# Reading a nanobody interface on a heme oxygenase

Let's begin with the surface our binder covers, a mostly helical patch on the staphylobilin-producing heme oxygenase. A methionine and a leucine form its greasy middle, a histidine and a phenylalanine lie alongside, and acidic side chains sit at either end.

Here is the target: MFVNIVQFPPVRKGKDEEFTKWFTWSNAVYEKFDGFISRRLLKPTRGKKNYAAIVEHESEETFMAMHLSDERQTAWEKVEPLLDGSPTPGFYEVIITSENK

And here is the starting nanobody: QVQLQESGGGLVQAGGSLRLSCAASGRTSSIYGMGWYRQAPGKEREFVATISRGGVSLYADSVKGRFTISRDNAKNTVYLQMNSLKPEDTAVYYCAAIGFGGRGRVTSASRYNYWGQGTQVTVSS

All the structures and binding effects that follow are predicted by a model, and none is measured at the bench. Residues are numbered sequentially along each chain, with no antibody scheme.

All three binding loops take part. CDR1 reaches the target's Asp70 and Gln73, CDR2 lies over Glu60, Met64 and His67, and CDR3 stretches from Glu61 across Leu68 to Asp70. We compare each variant with the parent sequence, meaning the best design so far, and only an improvement replaces it.

## Tryptophan in place of Val106

Val106, in CDR3, nestles against the target's Met64, Ala65 and Leu68. With tryptophan there, the nanobody is less likely to bind, by the model. No reliable pose emerges, so we can only suppose that the double ring is too big for the space.

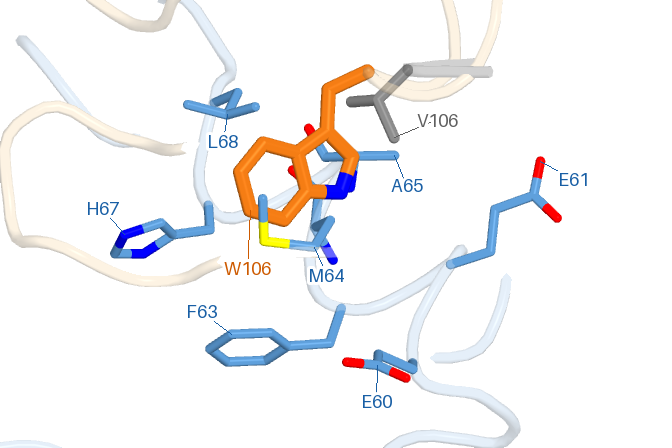
Tryptophan (orange) in place of Val106 (gray), with the variant laid onto the earlier pose and target residues, including Met64, Ala65 and Leu68, in blue. Here and below, any dashes link polar atoms that lie close in one sampled model; only those that persist from model to model count as bonds in the text.

## Tyrosine in place of Val56

Over in CDR2, Val56 rests on the target's Met64, His67 and Phe91. Tyrosine leaves the predicted chance of binding about where it was. It keeps those partners, reaches the target's Phe63 and Pro89, and hydrogen bonds to Asn4. Extra contacts need not make a better design, and valine stays.

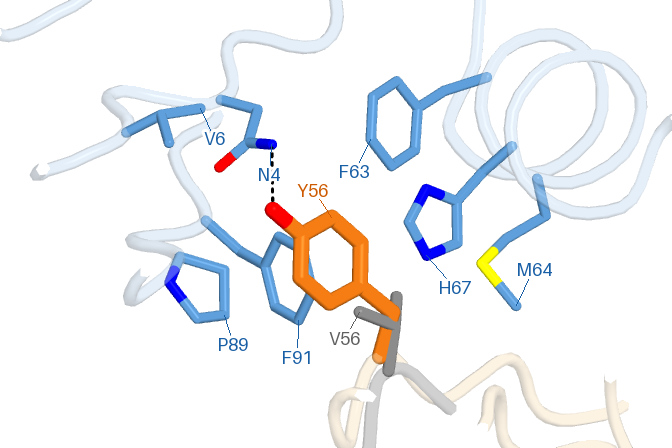
Tyrosine in place of Val56, among target residues including Asn4, Met64, His67 and Phe91.

## Leucine in place of Phe100

Phe100, in CDR3, leans on the target's Asp70. The model finds the leucine variant less likely to bind and cannot place it with confidence, which leaves us no contacts to explain the loss.

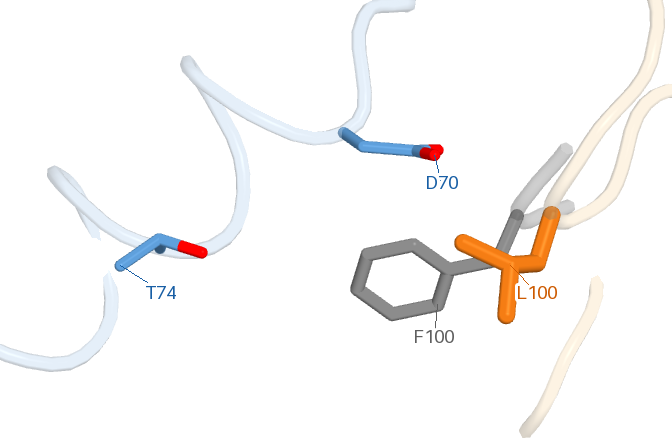
Leucine in place of Phe100, with the target's Asp70 and Thr74.

## Alanine in place of Val106

Now we shorten the valine that sits on the target's Met64, Ala65 and Leu68. Predicted binding becomes less likely, and the pose is uncertain. Since tryptophan also loses, this spot seems to need a medium-sized side chain that fills it without crowding.

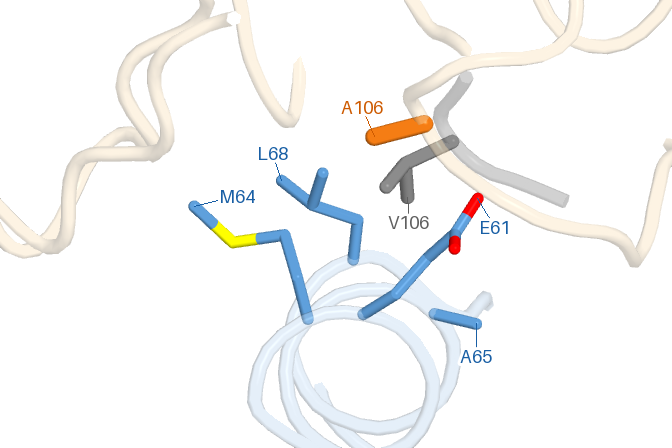
Alanine in place of Val106, with the target's Glu61, Met64, Ala65 and Leu68.

## Tyrosine in place of Leu58

Leu58, in CDR2, lies across the target's Glu60, Glu61 and Met64. Tyrosine makes the nanobody more likely to bind, by the model, and joins the parent sequence. Its partners are the same, although the binder's Tyr32 slips off the target's Leu68. Perhaps a flat ring covers the methionine and the glutamates' carbon stems better than a branched chain does.

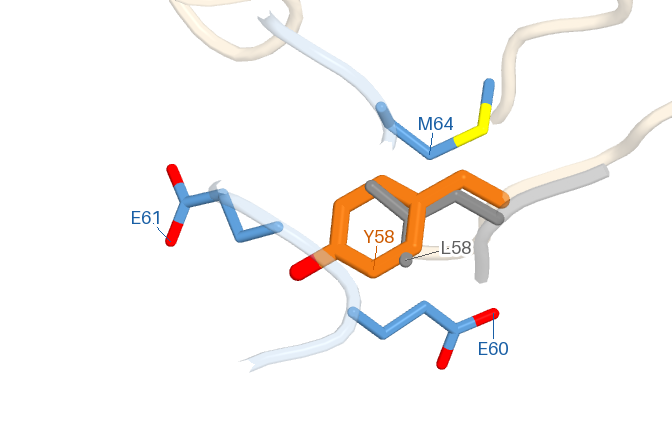
Tyrosine in place of Leu58, with the target's Glu60, Glu61 and Met64.

## Tryptophan in place of Tyr32

In CDR1, Tyr32 hydrogen bonds to the target's Asp70 and rests against Gln73. The tryptophan variant is predicted less likely to bind. The pose shifts, and the new ring lies on the target's His67 instead. Its bulk, together with the missing hydroxyl, may cost the loop its hold on the aspartate.

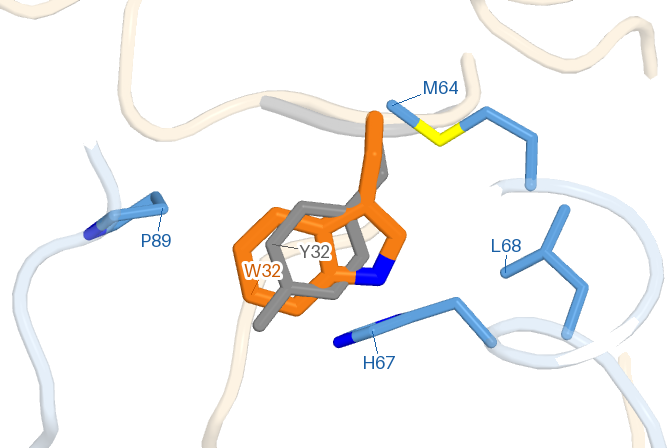
Tryptophan in place of Tyr32, with the old binder laid onto the new pose and the target's Met64, His67, Leu68 and Pro89.

## Proline in place of Phe100

In the current parent sequence, Phe100 touches the target's Asp70 and Gln73. Put proline there, and the model rates binding more likely, so we carry it forward.

Proline only grazes Asp70, but its neighbors adjust. The binder's Tyr32 regains the target's Leu68, its Arg103 forms a salt bridge with Glu71, and its Arg105 meets Glu61, while its Arg111 gives up a salt bridge to Asp70. Proline restricts the backbone, so the benefit may lie in the shape of the loop.

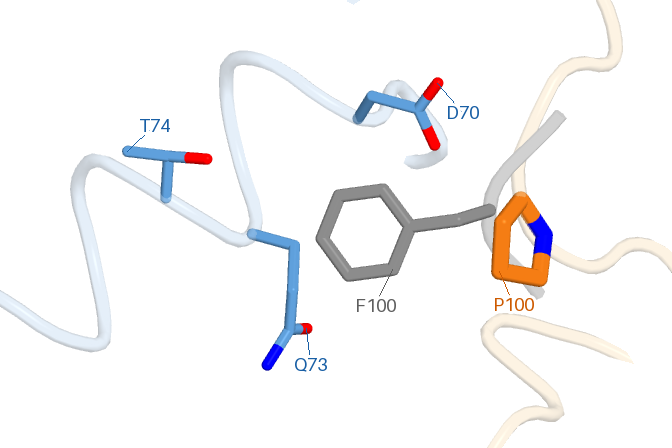
Proline in place of Phe100, with the target's Asp70, Gln73 and Thr74.

## Lysine in place of Gly101

Next door in CDR3, Gly101 hydrogen bonds through its backbone to the target's Asp70. Lysine lowers the modelled likelihood of binding. The bond survives, so the contacts don't tell us why. Possibly the loop needs glycine's freedom to bend.

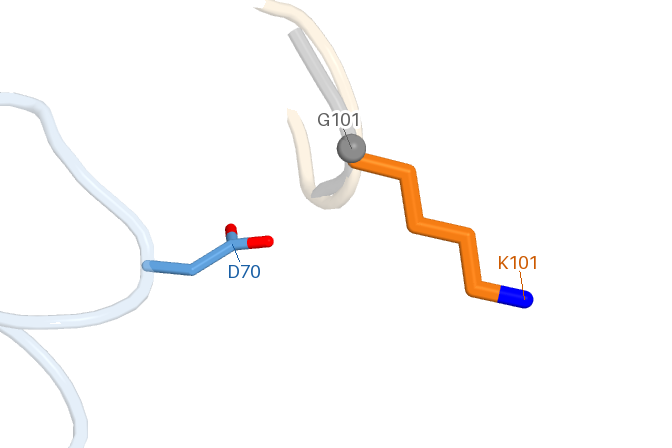
Lysine in place of Gly101, with the target's Asp70.

## Leucine in place of Pro100

Pro100 makes only glancing contact with the target's Asp70. With leucine, binding is less likely, by the model. Leucine presses on Asp70, and the binder's Arg103 and Arg111 form salt bridges to it, but the binder's Tyr32 loses its hydrogen bond there, along with its contacts to the target's Leu68 and Ser69. It looks as though a greasy side chain here unsettles CDR1.

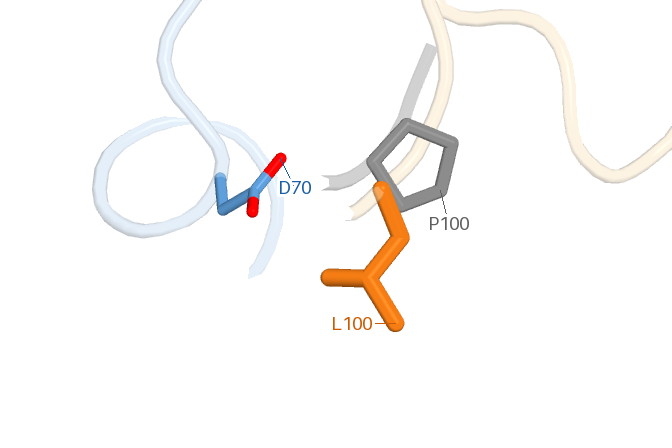
Leucine in place of Pro100, with the target's Asp70.

## Histidine in place of Tyr32, phenylalanine in place of Tyr58, arginine in place of Pro100

This variant alters every loop. Tyr32 touches the target's Leu68, Ser69, Asp70 and Gln73 and hydrogen bonds to Asp70; Tyr58 covers the target's Glu60, Glu61 and Met64; and Pro100 skims Asp70. Together, the changes raise the predicted likelihood of binding, and all enter the parent sequence.

His32 keeps the hydrogen bond and still lies against Leu68 and Gln73. Phe58 covers the same patch, suggesting that the hydroxyl is dispensable, and Arg100 hardly meets Asp70. The binder's framework residue Lys64 gains a salt bridge to the target's Glu60. Added positive charge may suit this acidic surface, but we cannot credit any single change.

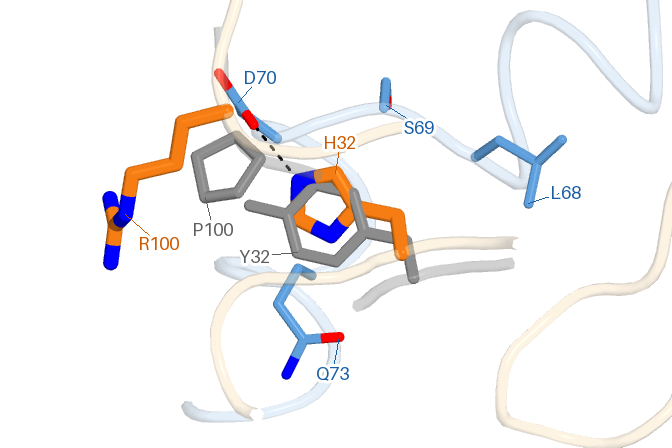
Histidine in place of Tyr32 and arginine in place of Pro100, with the target's Leu68, Ser69, Asp70 and Gln73.

## Threonine in place of His32, leucine in place of Ile98, phenylalanine in place of Arg111

These binder residues surround the target's Leu68. His32 touches it and Gln73 while bonding to Asp70. In CDR3, Ile98 rests on it, and Arg111 hydrogen bonds to the target backbone at Ala65 and Leu68. The model judges this variant far less likely to bind.

Thr32 and Leu98 scarcely reach Leu68, and Phe111 lies against it without the hydrogen bonds. The binder's Thr50 gains contact with the target's Met64, while Val106 loses the target's Ala65. The missing hydrogen bonds are plausible culprits, though the changes are entangled.

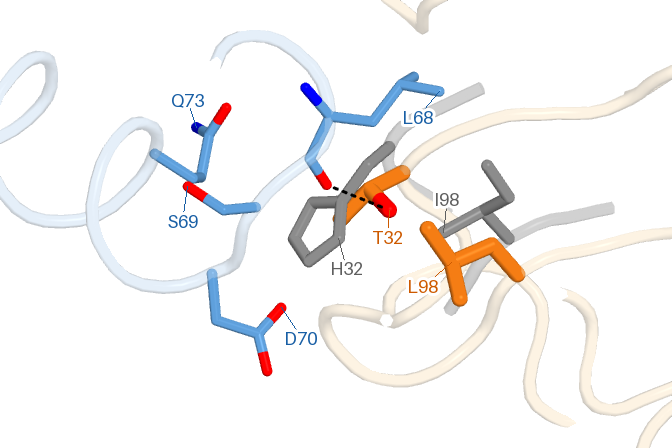
Threonine in place of His32 and leucine in place of Ile98, with the target's Leu68, Ser69, Asp70 and Gln73.

## Glycine in place of Arg111

Here we change only Arg111, with its bonds to the target backbone at Ala65 and Leu68. Binding becomes far less likely in the prediction. Glycine makes no lasting contact, which suggests that arginine's long reach and hydrogen bond donors anchor CDR3.

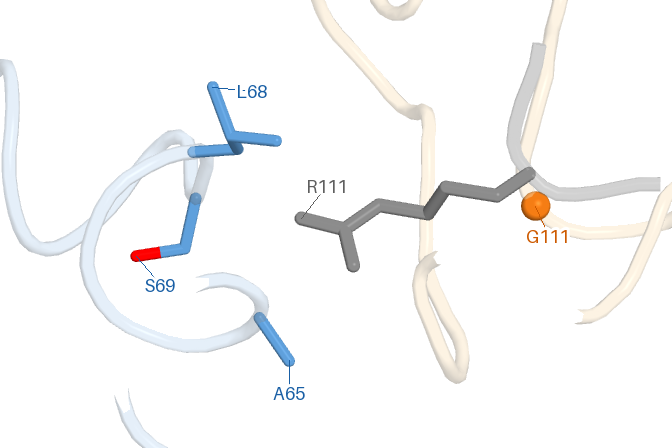
Glycine in place of Arg111, with the target's Ala65, Leu68 and Ser69.

## Aspartate in place of Gly54

Gly54, in CDR2, has no consistent contact with the target. The aspartate variant is more likely to bind, by the model, and becomes the parent sequence. Asp54 hydrogen bonds to the target's His67, while the binder's Ser52 lets go of its own bond to that residue. A carboxylate may be a better partner for this histidine than the serine hydroxyl.

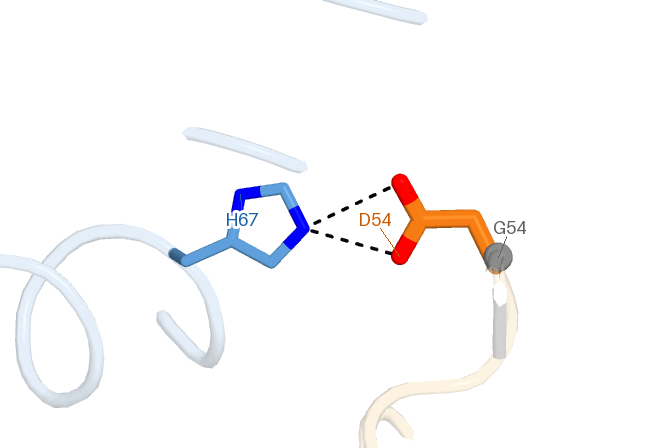
Aspartate in place of Gly54, with the target's His67.

## Threonine in place of Asp54, isoleucine in place of Val56, glutamine in place of Arg111

Asp54 bonds to the target's His67, Val56 sits on its Met64, His67 and Phe91, and Arg111 holds its backbone at Ala65 and Leu68. With these changes, the computed likelihood of binding falls steeply.

Thr54 and Ile56 keep their predecessors' contacts, and the binder's Ser52 recovers its bond to His67, but Gln111 merely brushes Leu68. Given the glycine result, losing arginine is the likeliest cause, though the other changes may contribute.

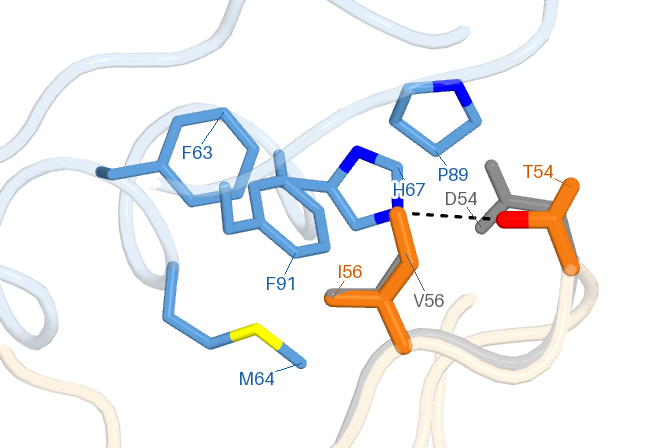
Isoleucine in place of Val56 and threonine in place of Asp54, with target residues including Met64, His67 and Phe91.

## Tyrosine in place of Thr50

Thr50, in CDR2, is just within reach of the target's Met64 and Leu68. Tyrosine leaves the nanobody far less likely to bind, by the model, and no dependable pose appears. There may be too little room for a ring so near the center of the interface.

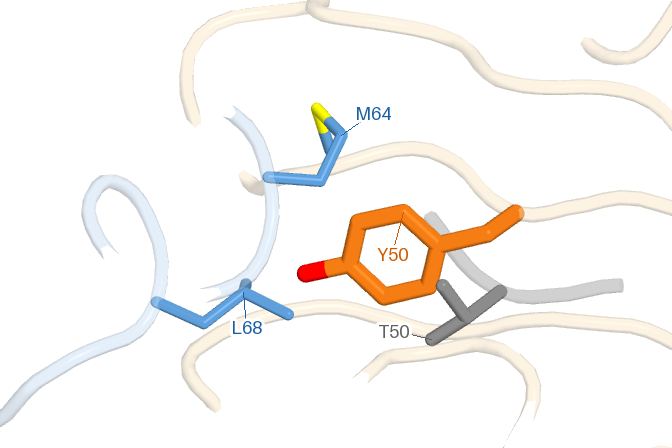
Tyrosine in place of Thr50, with the target's Met64 and Leu68.

## Arginine in place of Gly101

We return to Gly101 and its backbone bond to the target's Asp70. The model puts the chance of binding lower with arginine. The bond disappears and only a faint contact remains, although the binder's Asp54 and Arg105 settle against the target's His67 and Glu61, respectively. As with lysine, glycine's flexibility appears to be worth more than a positive charge.

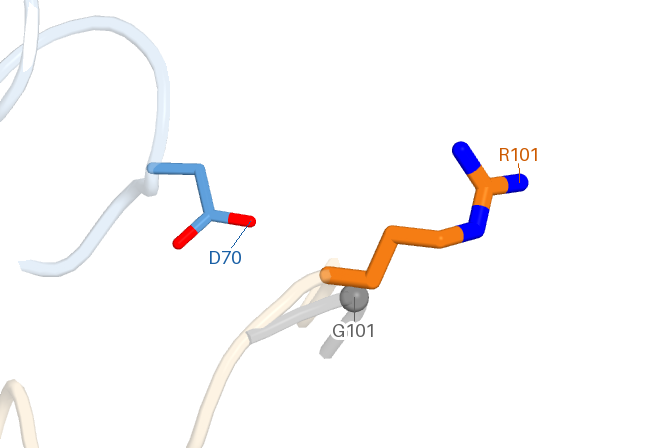
Arginine in place of Gly101, with the target's Asp70.

## Valine in place of Arg105

Arg105, in CDR3, lightly touches the target's Glu61. Valine makes predicted binding less likely. It fits more closely against Glu61, but the binder's neighboring Val106 loses the target's Ala65. Either that disturbance or the loss of charge beside a glutamate could be responsible.

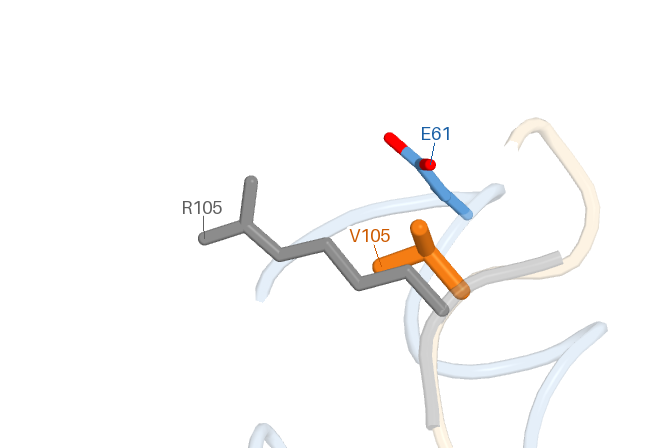
Valine in place of Arg105, with the target's Glu61.

## Glutamine in place of Ser52

Ser52, in CDR2, now only skirts the target's His67 and Leu68. Lengthen it to glutamine, and the model finds binding far less likely. The pose is too uncertain to read, but I suspect that, as at position 50, a small residue occupies a tight space.

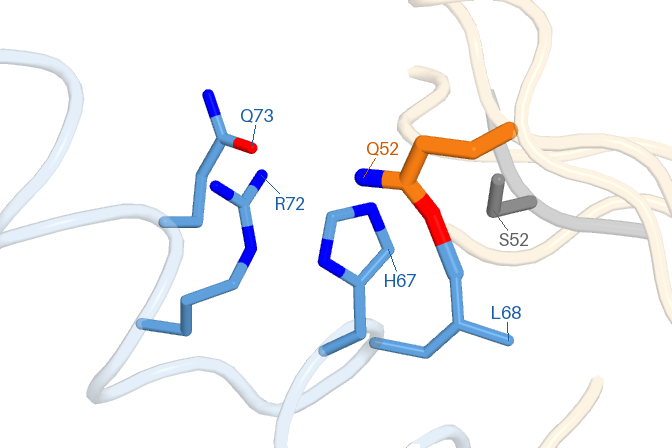
Glutamine in place of Ser52, with the target's His67, Leu68, Arg72 and Gln73.

## Aspartate in place of Ser57

Ser57, also in CDR2, has marginal contact with the target's Glu60 and Met64. The aspartate variant is about as likely to bind, by the model. Its contacts are just as faint, so this side chain probably matters little, and serine stays.

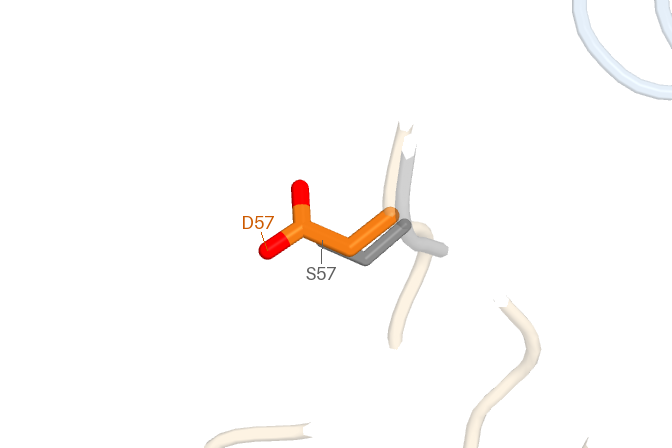
Aspartate in place of Ser57, with no target residue near enough to be drawn.

## The resulting design

The best design overall is the variant that introduces aspartate in place of Gly54: QVQLQESGGGLVQAGGSLRLSCAASGRTSSIHGMGWYRQAPGKEREFVATISRDGVSFYADSVKGRFTISRDNAKNTVYLQMNSLKPEDTAVYYCAAIGRGGRGRVTSASRYNYWGQGTQVTVSS

It differs from the start by carrying His32, Asp54, Phe58 and Arg100. The model is confident about its interface and rates it far more likely to bind than the starting nanobody.

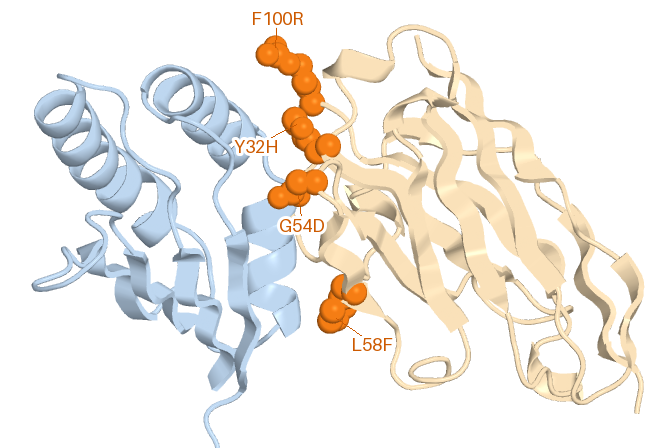
The whole final complex, with the target in pale blue, the binder in pale orange and the side chains that differ from the start as orange spheres.

## What this target wants from a binder

So what do the predictions favor? Over the target's Met64 and Leu68, they favor modest hydrophobic side chains, the binder's Val56, Ile98 and Val106, with an aromatic ring at position 58 extending toward the glutamates.

Around that center, they favor well-placed hydrogen bonds. The clearest case is the binder's Arg111, reaching the target backbone at Ala65 and Leu68, since every variant without it fares far worse. Histidine or tyrosine at binder position 32 and glycine at 101 hold the target's Asp70, and aspartate at 54 pairs with its His67. At the acidic edges, the binder's Lys64, Thr107 and Arg103 meet Glu60, Glu61 and Glu71, respectively, although no variant tests them. The better designs also keep Arg105 and have proline or arginine at 100.

The predictions argue against bulk at binder positions 50 and 52, tryptophan at 32, leucine at 100, long basic side chains at 101, and a side chain much larger or smaller than valine at 106. And they give us reason for care with any residue that hardly touches the target, because a light contact does not mean there is room to spare.